# Shaping a minibinder for AlpA

The starting design is a helical, 86-residue minibinder set against AlpA, a predicted DNA-binding transcriptional regulator from Actinomycetes.

Target sequence: MSMANLDGLVSAPQAAELLGISVKTLYRNSYVYDDFPRPVKVGRTVLYDPTALHAWRHEHPPRRSTK

Starting design: QPAYPFYEGPEFAEVGLSEEEQEIFMSIHGSDPKRFIRLVRRRAPRAGERLERAMRRFARTGSLRPVARVIARHRREMLEVAREMQ

Here is the predicted structure of the unmutated complex.
Amino acid sequence: MSMANLDGLVSAPQAAELLGISVKTLYRNSYVYDDFPRPVKVGRTVLYDPTALHAWRHEHPPRRSTK
Amino acid sequence: QPAYPFYEGPEFAEVGLSEEEQEIFMSIHGSDPKRFIRLVRRRAPRAGERLERAMRRFARTGSLRPVARVIARHRREMLEVAREMQ
Repeated sequence: MSMANLDGLVSAPQAAELLGISVKTLYRNSYVYDDFPRPVKVGRTVLYDPTALHAWRHEHPPRRSTK
Repeated sequence: QPAYPFYEGPEFAEVGLSEEEQEIFMSIHGSDPKRFIRLVRRRAPRAGERLERAMRRFARTGSLRPVARVIARHRREMLEVAREMQ
């Protein structure tokens, strides 16, 4: 794996969109869940691995709701 | 898809973070929030306690205003921690 390869990484808004949540909820998950994917910091920007986000969502499926 | 800087999203326009406060916020949420809180507590125990309460309120309610207030109140100490974590 290339350590400098940023291809395929996504911004926080894109990560939230992939998970079907708001950016605020993305940040809440980062605080609430110890296993939430940690982003890569590039300067003042954070980038997420969408594969890690998808895997995390699979392990934490949305709540089952009758509504 | 448009790319936004993390700190310029529409969700943050309401709280009016300065450039330095955005840097602090990025260090809290863009890395390890619990480690950030721990480092703040070492430098300034009351600031760390206030940040932890604000983060718990954010987790419960979704409101960023308590976090923004604590960041603004303790800007210097938190900026030092943010830069230590880089």

Several binder helices gather around the target helix bearing Lys24, Tyr27, Arg28 and Tyr31, while the binder's second helix also reaches target Arg44 and Val46. All structures, and all verdicts on whether binding rises, falls or holds, are computed rather than measured. Each step modifies the parent sequence, the best design so far.

## Step 1

Problem: Binder Phe25 rests on target Tyr27, while binder Ala59 touches target Tyr31 and makes a backbone hydrogen bond to target Arg28. What follows from Phe25 to Tyr and Ala59 to Trp?

Solution: Predicted binding is greatly reduced, and no reliable pose emerges. Tryptophan may overcrowd alanine's site, though the tyrosine could also be responsible.

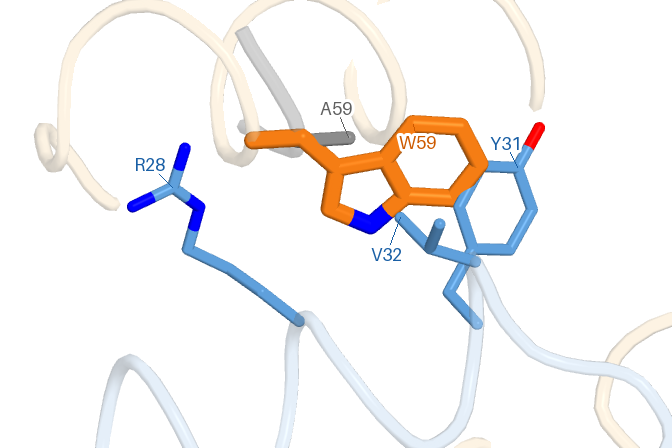
Ala59 to Trp, overlaid on the parent's pose near target Arg28, Tyr31 and Val32, with the old side chain gray, the new orange and target residues blue. These views use one predicted model apiece and draw its polar contacts as dashes; the description keeps to bonds found in a majority of the models.

## Step 2

Problem: Binder Glu11 touches target Lys24; binder Lys34 lies against target Tyr31 and forms a salt bridge with target Asp34. How do Glu11 to Tyr and Lys34 to Phe fare?

Solution: The pair sharply reduces predicted binding and leaves the binder's placement uncertain. Losing two complementary charges is a plausible cause.

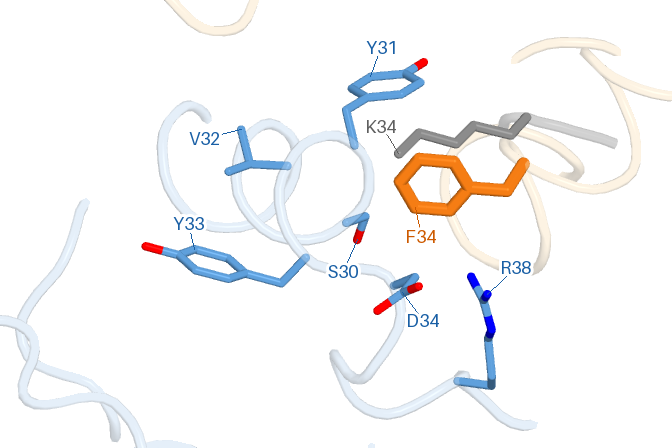
Lys34 to Phe near target Tyr31, Asp34 and Arg38.

## Step 3

Problem: In the binder's second helix, His29 leans on target Tyr27. What does His29 to Gln do?

Solution: Predicted binding is essentially unchanged, so the parent sequence stays. Glutamine meets the same tyrosine, suggesting that this contact needs no ring.

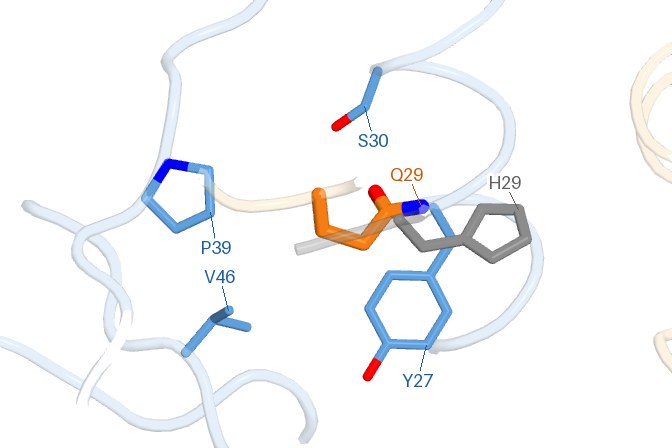
His29 to Gln beside target Tyr27 and Ser30.

## Step 4

Problem: Gly62, in a binder loop, only grazes target Lys24 and Arg28. What happens with Gly62 to Glu?

Solution: Predicted binding is improved, and the substitution is kept. Glutamate contacts target Lys24 and Thr25, hydrogen-bonding to the latter, while binder Asp32 gains a salt bridge with target Arg38. An acidic side chain probably suits these polar, positively charged surroundings.

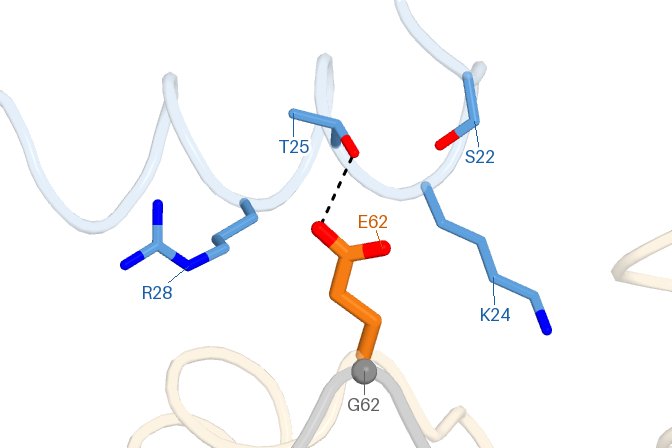
Gly62 to Glu with target Lys24, Thr25 and Arg28.

## Step 5

Problem: Binder Gly30, in the second helix, brushes target Pro39 and Val46. Does Gly30 to Ala matter?

Solution: With predicted binding about unchanged, the parent sequence stands. Alanine touches target Tyr27 and Val46 and makes a backbone hydrogen bond to target Ser30. However, the pose shifts and target Arg44 changes salt-bridge partners, so gains and losses may cancel.

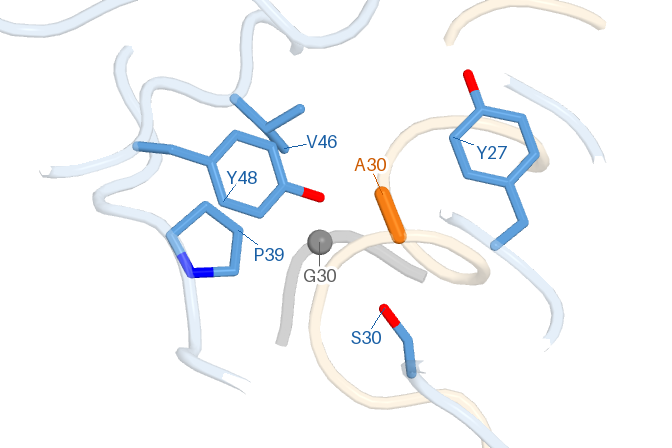
Gly30 to Ala among target Tyr27, Ser30 and Val46.

## Step 6

Problem: The binder's terminal Gln1 skims target Leu47, as its Gly30 does target Pro39 and Val46. What about Gln1 to Met with Gly30 to Arg?

Solution: Predicted binding is again roughly unchanged, and neither is kept. Methionine finds no lasting partner. Arginine contacts target Tyr27 and Val46 and hydrogen-bonds to that tyrosine and the backbone of target Arg44. The binder shifts and sheds other contacts, perhaps offsetting these.

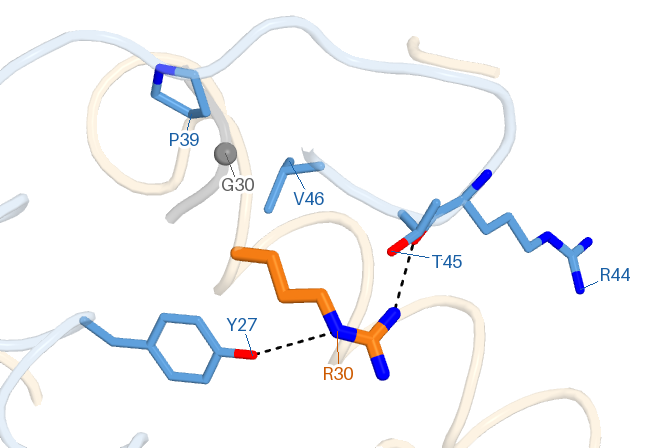
Gly30 to Arg with target Tyr27, Arg44 and Val46.

## Step 7

Problem: Binder Glu23 hardly reaches target Arg44; binder His29 touches target Tyr27 and now has a backbone hydrogen bond to target Ser30. What comes of Glu23 to Asp with His29 to Gln?

Solution: Together they improve predicted binding and enter the parent sequence. Aspartate lies against target Arg44 and forms a salt bridge with target Lys41, while glutamine retains the tyrosine contact. Step 3 hints that aspartate matters more, but it is never tested alone.

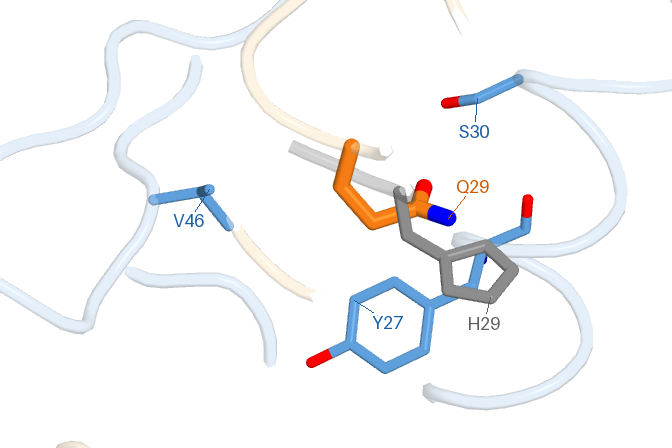
His29 to Gln near target Tyr27, Ser30 and Val46.

## Step 8

Problem: Binder Phe12 and Phe25, from the first and second helices, both press on target Tyr27. What is the effect of Phe12 to Gly and Phe25 to Val?

Solution: Predicted binding is greatly reduced. Neither replacement holds a target contact, and binder Glu14 loses its salt bridge with target Lys24. The two rings likely form a hydrophobic cradle for the tyrosine.

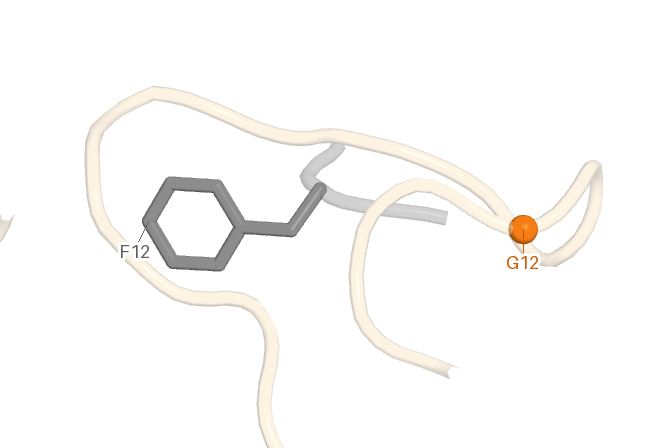
Phe12 to Gly, with the old binder overlaid on the new pose.

## Step 9

Problem: Asp32, in a binder loop, has a salt bridge with target Arg38. How does Asp32 to Gly turn out?

Solution: Predicted binding is improved, and glycine is carried forward. The bridge disappears, but binder Gln29 gains a hydrogen bond to target Ser30. Glycine's backbone freedom may let the neighboring helix settle better.

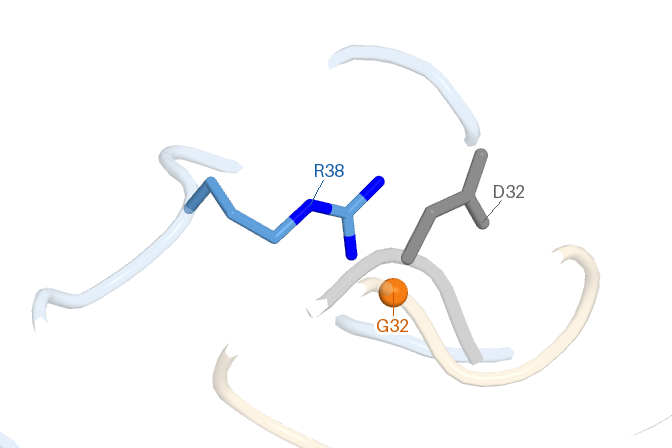
Asp32 to Gly beside target Arg38.

## Step 10

Problem: Binder Gly32 now makes only glancing contact with target Arg38. What does Gly32 to Ser bring?

Solution: It reduces predicted binding, so glycine stays. Serine's contact is equally faint and explains nothing; the loop may prefer a backbone shape that is easier for glycine than for serine or aspartate.

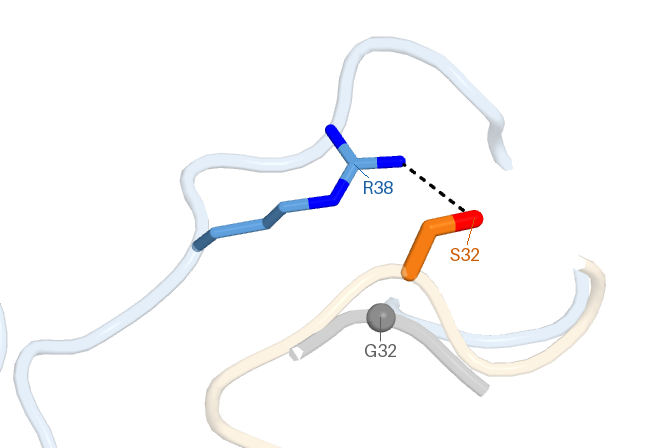
Gly32 to Ser beside target Arg38.

## Step 11

Problem: Binder Glu62 currently touches target Thr25 and Arg28, hydrogen-bonding to the threonine. What happens on reverting Glu62 to Gly?

Solution: Predicted binding is reduced, and glutamate remains. Glycine gives up those interactions, although binder Phe58 gains a backbone hydrogen bond to target Arg28. As in step 4, the side chain itself appears useful.

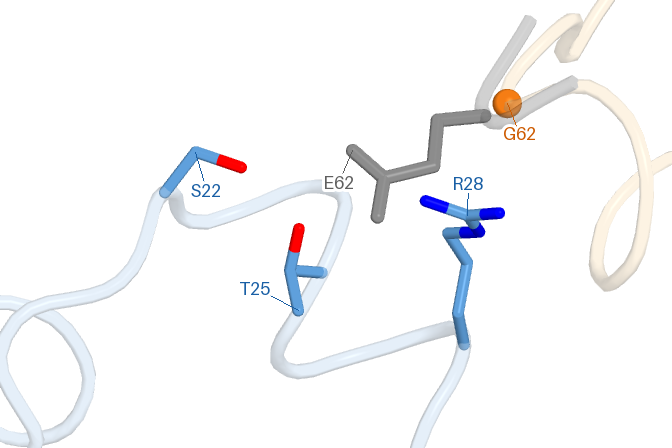
Glu62 to Gly with target Ser22, Thr25 and Arg28.

## Step 12

Problem: Binder Gln22 has no stable target partner, while Met55, in the binder's fourth helix, meets target Tyr31. How do Gln22 to Val and Met55 to Phe perform?

Solution: Predicted binding is improved, and both join the parent sequence. Valine just grazes target Arg44, and phenylalanine takes over the tyrosine contact. Two aromatic rings may fit together more snugly, but the substitutions' effects cannot be separated.

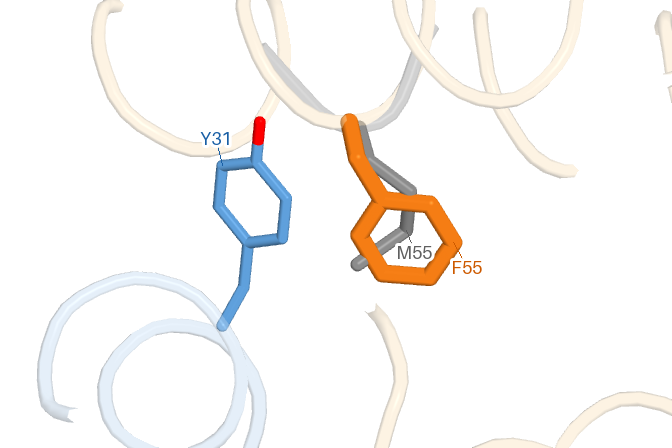
Met55 to Phe against target Tyr31.

## Step 13

Problem: In the binder's opening loop, Tyr4 covers target Leu6 and Leu47, and binder Phe6 rests on target Arg44. What results from Tyr4 to Gln and Phe6 to Tyr?

Solution: A large reduction in predicted binding follows. Neither new residue stays in contact, and binder Tyr7 leaves target Pro13. The original rings probably help anchor this loop, though either substitution could dislodge it.

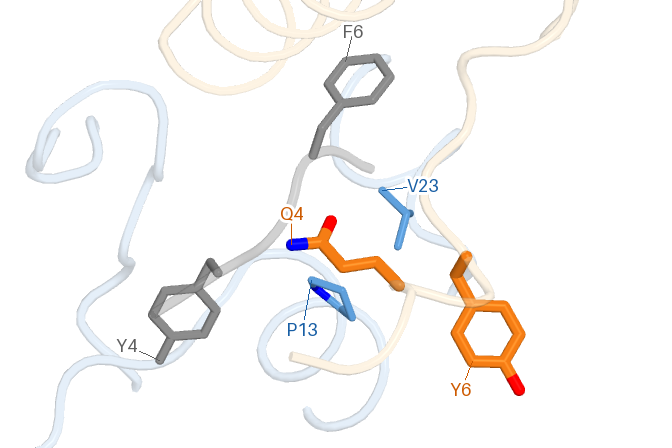
Tyr4 to Gln and Phe6 to Tyr, with target Pro13 and Val23 and the old binder overlaid on the new pose.

## Step 14

Problem: Glu19, early in the binder's second helix, lies along target Arg44 in a salt bridge. What does Glu19 to Pro do?

Solution: Predicted binding is sharply reduced. Proline makes no consistent target contact. The lost charge pair is a likely cause, although proline could also distort the backbone.

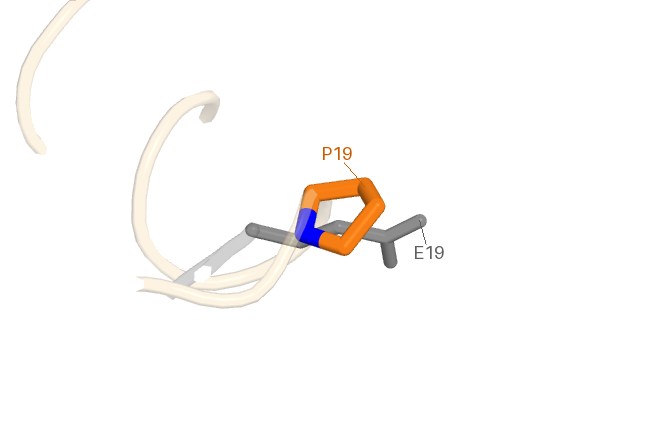
Glu19 to Pro, with the old binder overlaid on the new pose.

## Step 15

Problem: From the same helix, binder Met26 spans target Lys41, Arg44, Thr45 and Val46. How does Met26 to Ala compare?

Solution: This substitution greatly reduces predicted binding. Alanine still touches the lysine and arginine but misses the two strand residues, suggesting that methionine's nonpolar length matters.

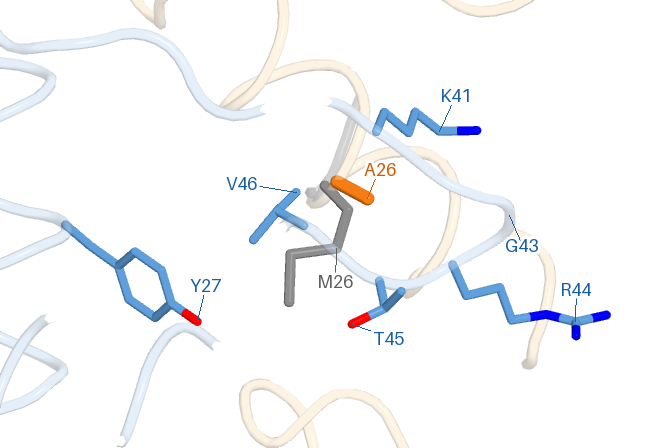
Met26 to Ala facing target Lys41, Arg44, Thr45 and Val46.

## Step 16

Problem: Glu80, in the binder's sixth helix, has no regular target contact. What follows from Glu80 to Ala?

Solution: Predicted binding is effectively unchanged, and the parent sequence is retained. Two hydrogen bonds appear elsewhere, but alanine also finds no partner, as expected outside the interface.

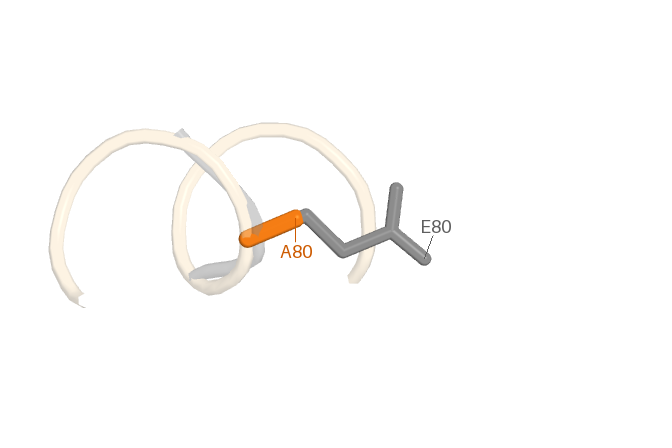
Glu80 to Ala, with no target residue close enough to show.

## Step 17

Problem: Binder Gly30 lightly touches target Arg38 and Pro39, and binder Ser31 brushes the same arginine. What about Gly30 to Ala with Ser31 to Val?

Solution: They leave predicted binding about unchanged and are not adopted. Both replacements make only marginal contacts, so the added bulk seemingly finds little to grip.

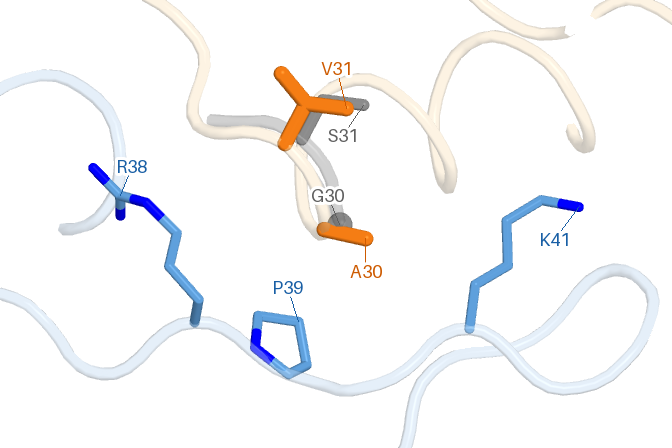
Gly30 to Ala and Ser31 to Val near target Arg38, Pro39 and Lys41.

## What this target wants

The best design comes from step 12: QPAYPFYEGPEFAEVGLSEEEVDIFMSIQGSGPKRFIRLVRRRAPRAGERLERAFRRFARTESLRPVARVIARHRREMLEVAREMQ

It carries Gln22 to Val, Glu23 to Asp, His29 to Gln, Asp32 to Gly, Met55 to Phe and Gly62 to Glu. Its interface is confidently modelled, and predicted binding is greatly improved over the start.

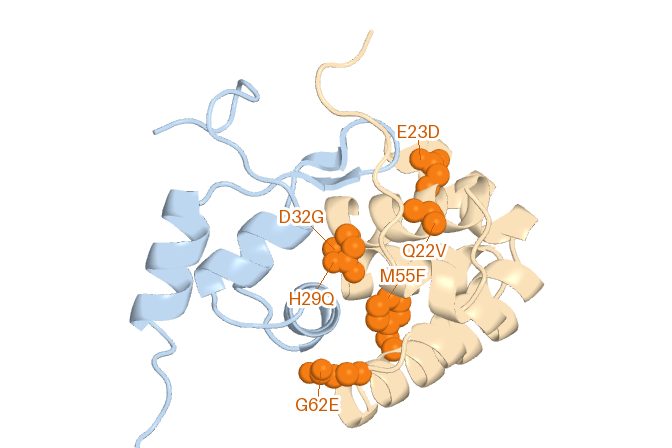
The final complex, with the target pale blue, the binder pale orange and substituted side chains as orange spheres.

The predictions favor aromatic packing around the target's tyrosines: binder Phe12, Phe25 and Phe58 on target Tyr27, and binder Phe55, alongside its small Ala59, on target Tyr31. They also favor the long, nonpolar binder Met26 against the target's strand, and Tyr4 and Phe6 in the binder's opening loop.

Around this core, they favor complementary charges: binder Glu19 and Asp23 facing target Arg44 and Lys41, binder Glu62 beside target Thr25 and Arg28, and binder Lys34 facing target Asp34. Glycine does best of the residues tried at binder position 32.

The predictions argue against shrinking the hydrophobic anchors, placing proline at binder position 19, or making the paired aromatic substitutions of steps 1 and 2. Enlarging binder position 30 brings no clear predicted gain, a reminder to judge each new contact by what happens across the whole interface.